# Fitting an antibody to the strands and loops of CopC

The site on the copper resistance protein CopC, here from a Gammaproteobacteria bacterium, poses a problem of mixed chemistry. Its strands and neighboring loops set charged side chains among threonines and nonpolar groups. A binder has to displace water from this surface while compensating any polar atoms it buries.

The target sequence is: MKSKSFLRFPAVLATLIVSLAAYAHTPLKTSSPAADSTVAQASAIEVEFNGPVRLVRLQVMQGEVEIPTEFSMNPEPVAAYRIDAPDIPAGKITVEWAAIGADGHTLTDTFSFTVDPNAAATAGN

The binder is an antibody Fv, with a heavy and a light chain, and it starts as: VH: EVQLVESGGGLVQPGRSLRLSCAASGFTFSDQNMHWVRQAPGKGLEWVSGISSGSGSTDYADSVKGRFTISRDNAKNSLYLQMNSLRAEDTALYYCAKDTVTLSSPYYLRDYWGQGTLVTVSS VL: DIQMTQSPSSLSASVGDRVTITCRASQSIFKFVNWFQHKPGKAPKLLIYGASRLQSGVPSRFSGSGSGTDFTLTISSLQPEDFATYYCQQDLGFLGWTFGQGTKLEIK

This is the structural model for those sequences.
Amino acid sequence: MKSKSFLRFPAVLATLIVSLAAYAHTPLKTSSPAADSTVAQASAIEVEFNGPVRLVRLQVMQGEVEIPTEFSMNPEPVAAYRIDAPDIPAGKITVEWAAIGADGHTLTDTFSFTVDPNAAATAGN
Amino acid sequence: EVQLVESGGGLVQPGRSLRLSCAASGFTFSDQNMHWVRQAPGKGLEWVSGISSGSGSTDYADSVKGRFTISRDNAKNSLYLQMNSLRAEDTALYYCAKDTVTLSSPYYLRDYWGQGTLVTVSS
Amino acid sequence: DIQMTQSPSSLSASVGDRVTITCRASQSIFKFVNWFQHKPGKAPKLLIYGASRLQSGVPSRFSGSGSGTDFTLTISSLQPEDFATYYCQQDLGFLGWTFGQGTKLEIK
Repeated sequence: MKSKSFLRFPAVLATLIVSLAAYAHTPLKTSSPAADSTVAQASAIEVEFNGPVRLVRLQVMQGEVEIPTEFSMNPEPVAAYRIDAPDIPAGKITVEWAAIGADGHTLTDTFSFTVDPNAAATAGN
Repeated sequence: EVQLVESGGGLVQPGRSLRLSCAASGFTFSDQNMHWVRQAPGKGLEWVSGISSGSGSTDYADSVKGRFTISRDNAKNSLYLQMNSLRAEDTALYYCAKDTVTLSSPYYLRDYWGQGTLVTVSS
Repeated sequence: DIQMTQSPSSLSASVGDRVTITCRASQSIFKFVNWFQHKPGKAPKLLIYGASRLQSGVPSRFSGSGSGTDFTLTISSLQPEDFATYYCQQDLGFLGWTFGQGTKLEIK
């Protein structure tokens, strides 16, 4: 049975996304791994915003330790980003990000998830 | 060993041009955003310009916008600042600096700065 | 455009003193603040990144704190080699940096 993780991606619209004053900037719509989720492993961070933004920071942390990522700035505003991070360890992981919205102001937030190799251990390859 | 070595400073008359260079070694230059920072005599640090690693995006302080152009040559591990229409207030020690965000590994030092190259704009 | 207002502009202290320098951002920058030490004739040196994280090789007497708009650098027990000018710096904006005005620390 193949993984349906991206099927859950839209359904998770769970939406810790904070829509501020509507018209000026676009907060985070969804992520993979989802905020507050537990996954067996992770090798990339995916983030989707409600509209085009310019992502200028993405850092993956375990406590005070920064985990390497392949983050690179994109000069064009886009709504979706995928950042490879092949070395994410087991335990609680926090993603810290910053983006520049359409109004030129910066948006910052964090989300967390847990990597537990025993979670859904039979689920997927 | 990580090194950033600036060159191209000197004494020039107002209205003239200079091109600063910064040679990088000891790290993967093409993965890193790079910056120019200056310090005028008796003043604090002032950010001048930045350039992204692979995308070619650039940004400038208002005081130099339209006159200065940042560029890079990743094949030569080199950063440049073309300074046109120089003014007396551009007199400063110019530093080349690596961005503080480490894109490929958290185990490297986050900052690398050159020794600076002096630009004096005077009649 | 993010402005960084640093305080005090200068300060004198004795060896062994606890020293605190503050920095305020014109808008929330979460924790994307760095602290630099700058000695005459030297390049600036990073002390603290991400508001509170100690750079490799920096003595543990240096610490940083804050989130949002208000940030502090603390030296817990001042040493003679700590004579320098200190700068806070935001690095949140797209490529653009902003430095505070600097705090000149003089040892009595």

All structures and binding effects described here are computational predictions, not measurements. Numbering runs sequentially along each chain. Binder residues are always marked heavy or light, and unmarked residues belong to the target. Each candidate is compared with the template, the best design up to that point.

## Light L92I and light F94L

The candidate with light L92I and light F94L is predicted to bind about as well as the starting template. Light Ile92 keeps the leucine's contacts with target Thr106 and Thr108 and adds Ala98. Light Leu94 rests on Val56, whereas the phenylalanine lies against Met73. Both swaps preserve nonpolar character, which may explain the even result. The template stays.

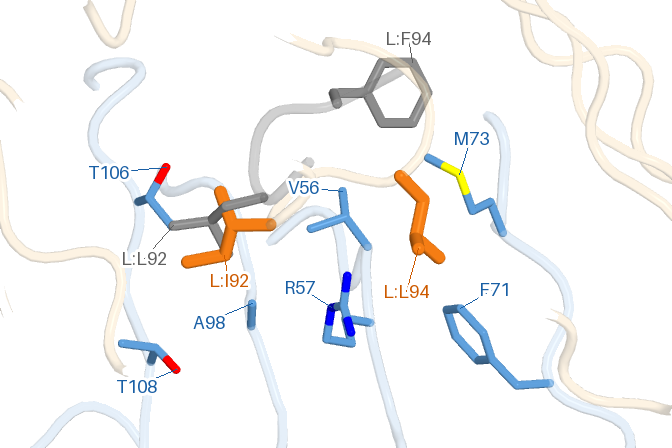
Light L92I and F94L appear with old side chains in gray, new ones in orange, and target residues, including Val56, Met73 and Ala98, in blue. Here and below, any dashes link polar atoms that lie close in one sampled model; the description keeps to bonds found in a majority of the models.

## Light F30R and light F94L

Pairing light F30R with light F94L is expected to give weaker binding than the template. Light Phe30 covers target Glu96, Thr108 and Thr110, but the candidate cannot be placed reliably, so its contacts are unknown. Since light F94L is tolerated in the previous pairing, suspicion falls on the arginine, whose charge may be costly to bury even near a glutamate.

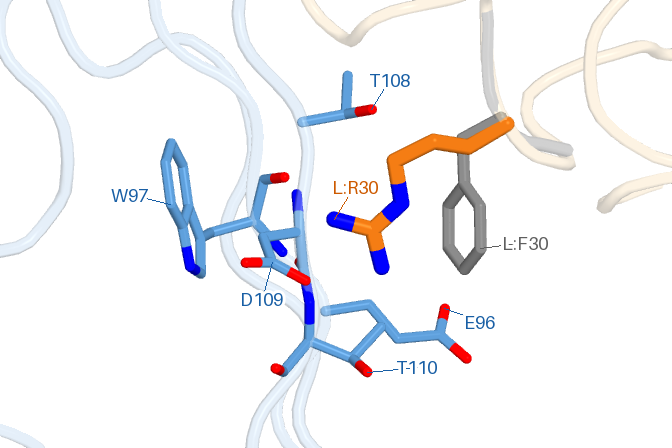
Light F30R is overlaid on the earlier pose, beside target Glu96, Thr108 and Thr110.

## Heavy N33R and light F32L

Together, heavy N33R and light F32L strongly disfavor predicted binding. Heavy Asn33 has no stable target contact, while light Phe32 lies against Arg57, Ala98 and Thr108. No dependable arrangement emerges for the candidate. Losing a flat ring beside the target arginine could hurt, as could adding a bulky cation to the heavy chain.

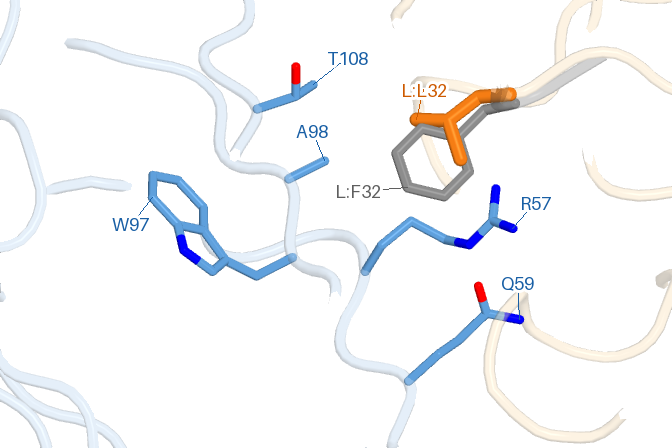
Light F32L is superimposed on the earlier pose, near target Arg57, Ala98 and Thr108.

## Heavy V101N and light G93N

The binder carrying heavy V101N and light G93N outperforms the template in predicted binding. Light Gly93 makes no lasting contact, whereas light Asn93 has a side chain to lay against target Val56. Heavy position 101 merely goes from grazing Arg57 to grazing Glu66.

Elsewhere, light Phe94 gains a main-chain hydrogen bond with Val56, and light Gln27 bonds to the Thr106 backbone. Light Arg53 settles against Glu64, giving up its Met61 contact and its Glu96 salt bridge. A closer fit around Val56 plausibly contributes to the gain. Both swaps enter the template.

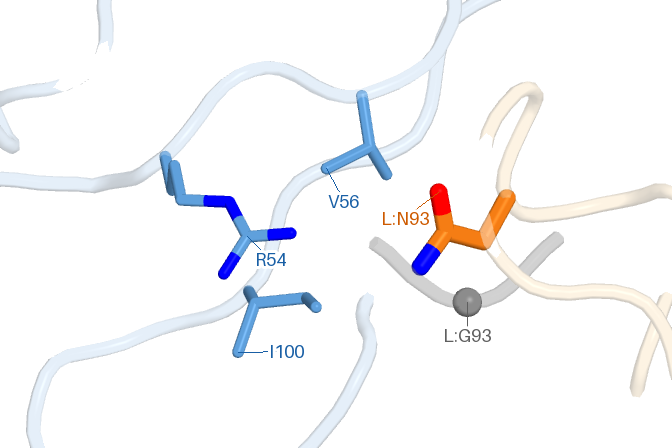
Light G93N is shown with target Arg54, Val56 and Ile100.

## Heavy N33M and light N93V

For heavy N33M with light N93V, the prediction is poorer binding. Heavy position 33 goes from brushing target Met73 to leaning on Glu66, and light position 93 leaves Val56 for Met73. The binder shifts, losing hydrogen bonds from heavy Thr102 to Glu66 and from light Gln27 to Thr106. The new packing apparently fails to repay these losses.

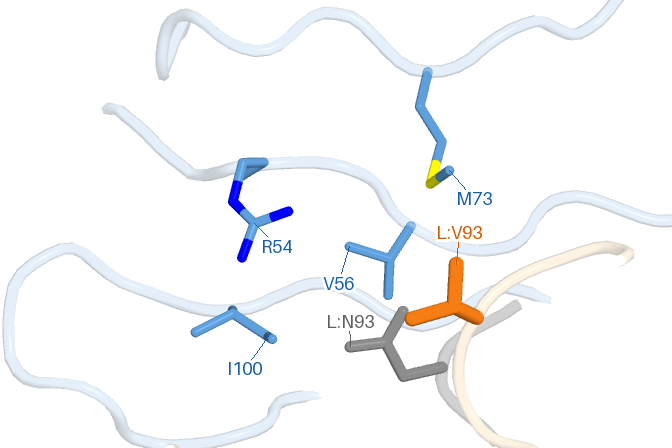
Light N93V is shown near target Val56 and Met73.

## Light S28N and light L92Q

The light S28N and light L92Q candidate is expected to bind far more weakly than the template. Light Ser28 only skims target Thr108, but light Leu92 sits on Ala98, Thr106 and Thr108. The candidate has no trustworthy placement. A reasonable inference is that the methyl groups of this patch suit a hydrocarbon better than an amide needing hydrogen-bond partners.

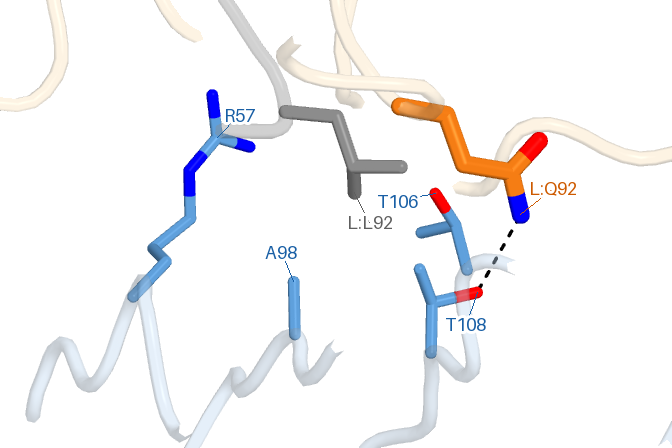
Light L92Q appears with target Ala98, Thr106 and Thr108.

## Light K31R and light L95G

Within the binding region, light K31R and light L95G disfavor modelled binding. The salt bridge from light Lys31 to target Glu96 gives way to one from light Arg31 to Glu64, and glycine removes the contact of light Leu95 with Met73. The binder moves, gaining a hydrogen bond from heavy Asn101 to Arg57 but losing that from light Gln27 to Thr106. Conserving a charge need not conserve its partner, though either swap could cause the decline.

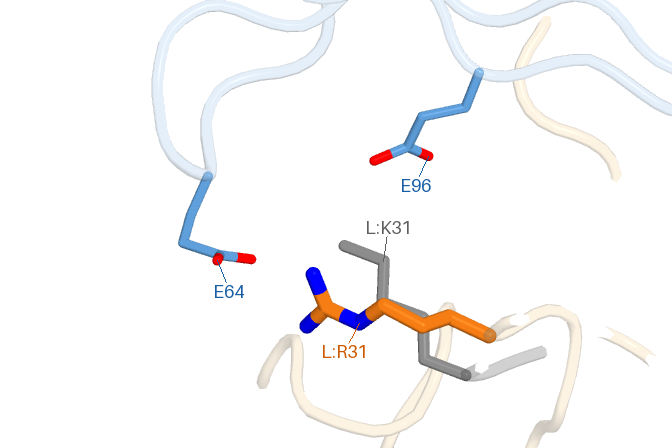
Light K31R is shown with target Glu64 and Glu96.

## Light F30H and light F94Y

Carrying light F30H and light F94Y, the binder falls far short of the template in computed binding. Light position 30 moves from target Thr110 to Thr108. Light Tyr94 retains the main-chain bond to Val56 but loses the phenylalanine's packing against Arg57, Gln59, Phe71 and Met73. As the binder shifts, the bridge from light Lys31 to Glu96 also breaks. Both new rings are more polar and may be harder to bury.

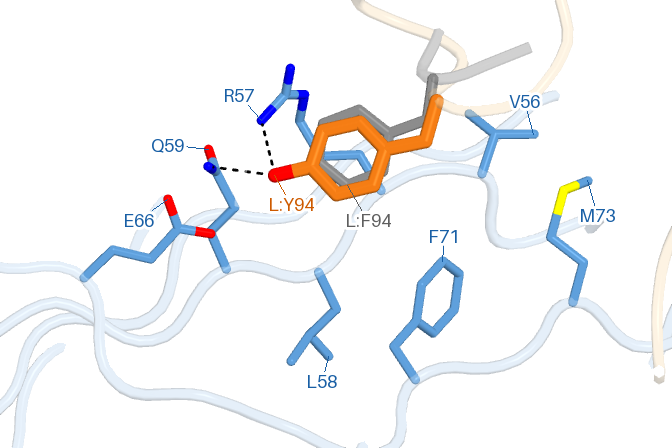
Light F94Y is shown among target Val56, Arg57, Gln59, Phe71 and Met73.

## Heavy N101V and light D91N

With heavy N101V and light D91N, predicted binding is about the same. Light Asn91 gives up the aspartate's salt bridge to target Arg57 but keeps the backbone hydrogen bond, suggesting that the charge is dispensable. Heavy position 101 remains marginal, brushing Gln59 and Glu66. Its tolerated reversal hints that light G93N drives the earlier gain, without isolating it. Neither swap is kept.

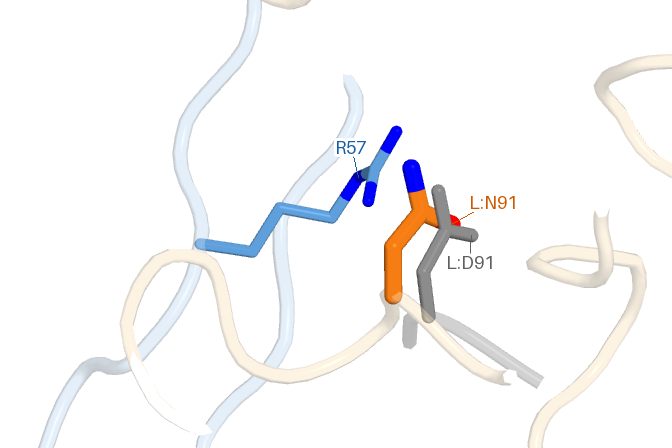
Light D91N is shown beside target Arg57.

## Light F32Y and light F94P

The light F32Y and light F94P candidate is expected to show stronger binding than the template. Light Tyr32 keeps a ring on target Arg57 and trades packing against Glu96 for a hydrogen bond to Gln59. Light Pro94 nestles against Val56, Arg57 and Met73, although the main-chain bond to Val56 disappears, as does the bridge from heavy Arg110 to Glu66.

Proline has no backbone hydrogen to donate, but it restricts the loop and may lower the cost of ordering it. The swaps share the credit, and both carry forward.

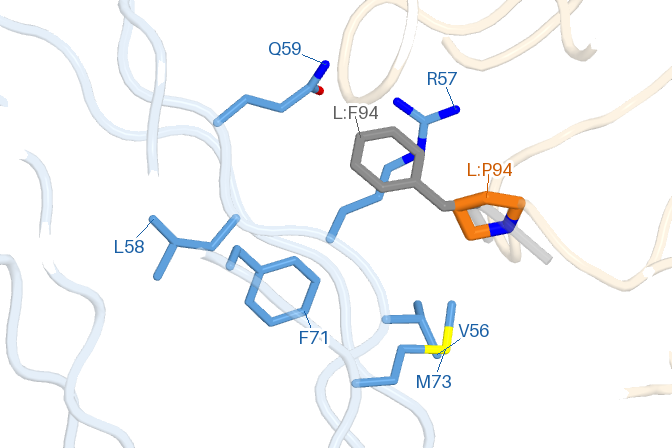
Light F94P appears with target Val56, Arg57 and Met73.

## Heavy S57I and light F30L

Heavy S57I and light F30L together favor predicted binding. Heavy Ser57 scarcely reaches target Met73, whereas heavy Ile57 meets Arg54, Met73 and Pro75, probably burying more nonpolar surface. Light Leu30 keeps the phenylalanine's contacts with Glu96 and Thr110 and adds Thr108, so a ring appears unnecessary there. Light Tyr32 exchanges its Gln59 bond for contact with Glu96. This candidate becomes the template.

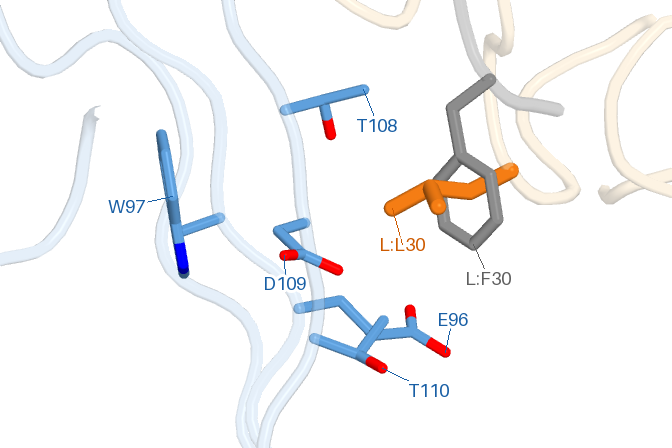
Light F30L is shown with target Glu96, Thr108 and Thr110.

## Light L30K and light P94S

The binder bearing light L30K and light P94S is predicted to underperform the template by a wide margin. The swaps replace the leucine on target Glu96, Thr108 and Thr110 and the proline on Val56 and Met73. The new geometry is too uncertain to read, but both nonpolar contacts are plausibly weakened, and serine may also loosen the loop.

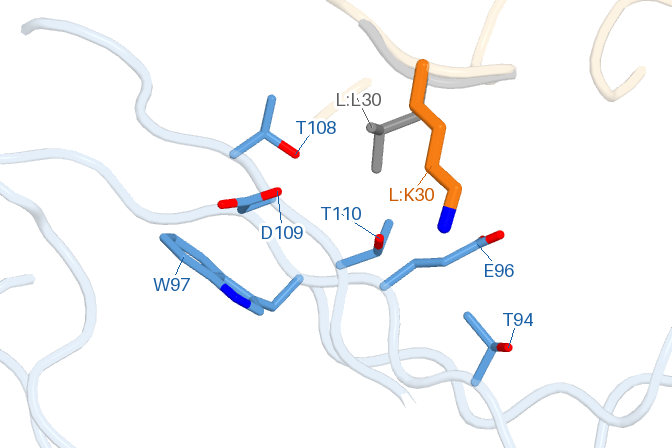
Light L30K is laid onto the earlier pose, near target Glu96, Thr108 and Thr110.

## Heavy P106S and light D91N

For heavy P106S with light D91N, computed binding is essentially unchanged. Heavy position 106 has no steady hold on the target in either form, and light position 91 keeps its backbone bond to Arg57. Heavy Leu103 gains a backbone bond to Glu66, perhaps offsetting the lost contacts of light Leu30 with Thr108 and light Asn93 with Val56. The template stands.

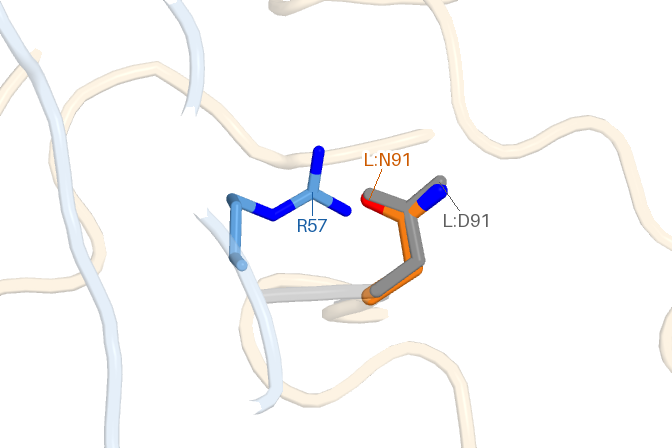
Light D91N is drawn with target Arg57.

## Heavy T100P and light D91N

The heavy T100P and light D91N candidate is expected to bind on par with the template, which is retained. Neither residue at heavy position 100 engages the target consistently. Light Asn93 loses its Val56 contact, but light Asn91 again bonds to Arg57 through the backbone, an interaction that needs no carboxylate.

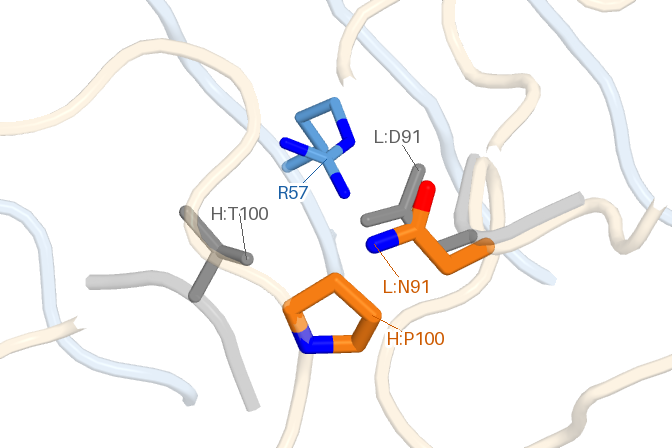
Light D91N and heavy T100P are shown with target Arg57.

## Light L30V and light R53Y

At the interface, light L30V and light R53Y strongly disfavor predicted binding. Light Val30 only grazes target Thr108, apparently too short to cover Glu96 and Thr110 as leucine does. Light Tyr53 touches Glu64 but forfeits the arginine's salt bridge and its hydrogen bond to that residue's backbone. New contacts from light Tyr32 to Gln59 and light Asn93 to Ile100 seem insufficient compensation.

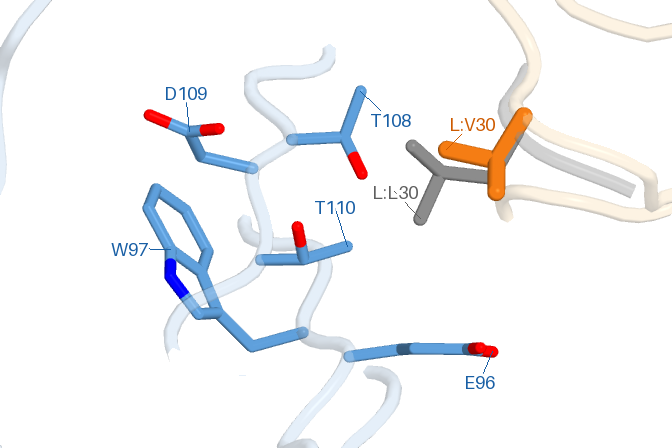
Light L30V appears with target Glu96, Thr108 and Thr110.

## Heavy G56S and light V33L

The binder carrying heavy G56S and light V33L matches the template in modelled binding. Heavy position 56 skims target Pro75 before and after, and light position 33 has no persistent contact either way. The added bulk seems to find little to engage, and neither swap is adopted.

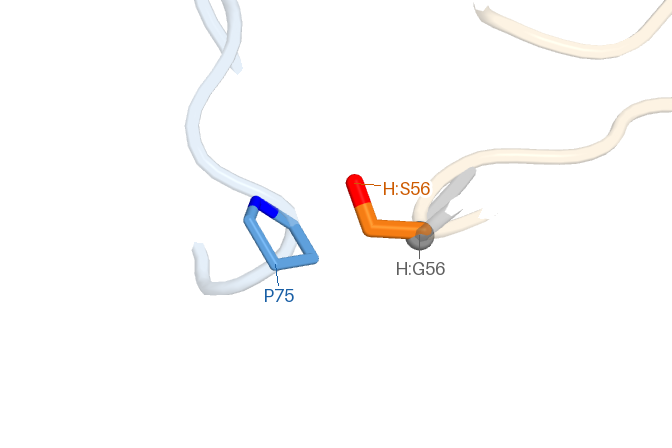
Heavy G56S is shown beside target Pro75.

## Heavy T102V and light S28R

With heavy T102V and light S28R, the prediction is comparable binding. Heavy position 102 loses a faint contact with target Glu66, while light Arg28 brushes Thr108 just as serine does. Heavy Ser55 comes to rest on Pro75. Both swaps lie at the rim, which probably explains their tolerance, and the template is unchanged.

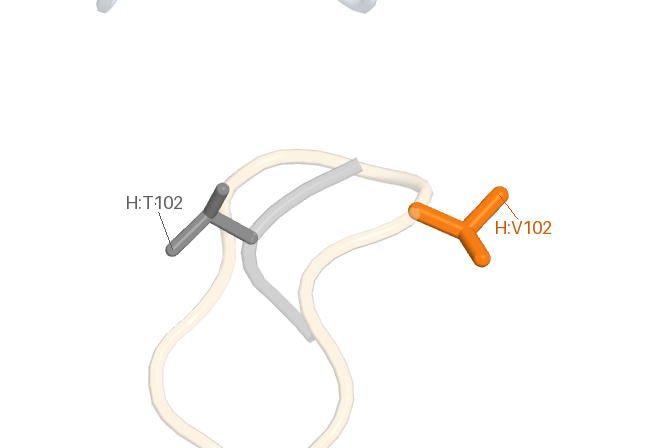
Heavy T102V is shown with the old binder laid onto the new pose and no target residue near enough to draw.

## The resulting design

The best design combines heavy S57I and V101N with light F30L, F32Y, G93N and F94P. It is predicted to bind far better than the start, and its interface is modelled with confidence.

Its sequence is: VH: EVQLVESGGGLVQPGRSLRLSCAASGFTFSDQNMHWVRQAPGKGLEWVSGISSGSGITDYADSVKGRFTISRDNAKNSLYLQMNSLRAEDTALYYCAKDTNTLSSPYYLRDYWGQGTLVTVSS VL: DIQMTQSPSSLSASVGDRVTITCRASQSILKYVNWFQHKPGKAPKLLIYGASRLQSGVPSRFSGSGSGTDFTLTISSLQPEDFATYYCQQDLNPLGWTFGQGTKLEIK

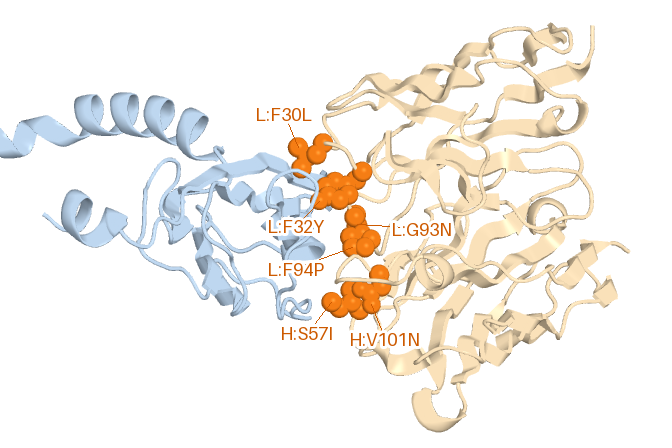
The final complex shows the target in pale blue, the binder in pale orange, and side chains that differ from the start as orange spheres.

## What CopC asks of a binder

The predictions favor an interface carried mainly by the light chain, with nonpolar side chains of sufficient reach on the target strands. Light Leu30 covers Glu96, Thr108 and Thr110, and leucine or isoleucine at light position 92 covers Ala98, Thr106 and Thr108. An aromatic ring at light position 32 lies against Arg57. Light Asn93 and light Pro94 meet Val56, while light Pro94, light Leu95 and heavy Ile57 gather around Met73.

The favored polar contacts pair light Lys31 and light Tyr32 with Glu96, light Arg53 with Glu64, and light Gln27 with the Thr106 backbone. The main chain at light positions 91 and 92 holds Arg57, apparently without needing a negative charge.

Because the swaps come in pairs, individual blame remains an inference. Still, the predictions argue against charged, polar or short side chains at light position 30, glutamine at light 92, and serine or tyrosine at light 94. They also discourage removing the ring at light 32 or the side chain at light 95, or disturbing the salt bridges to Glu64 and Glu96.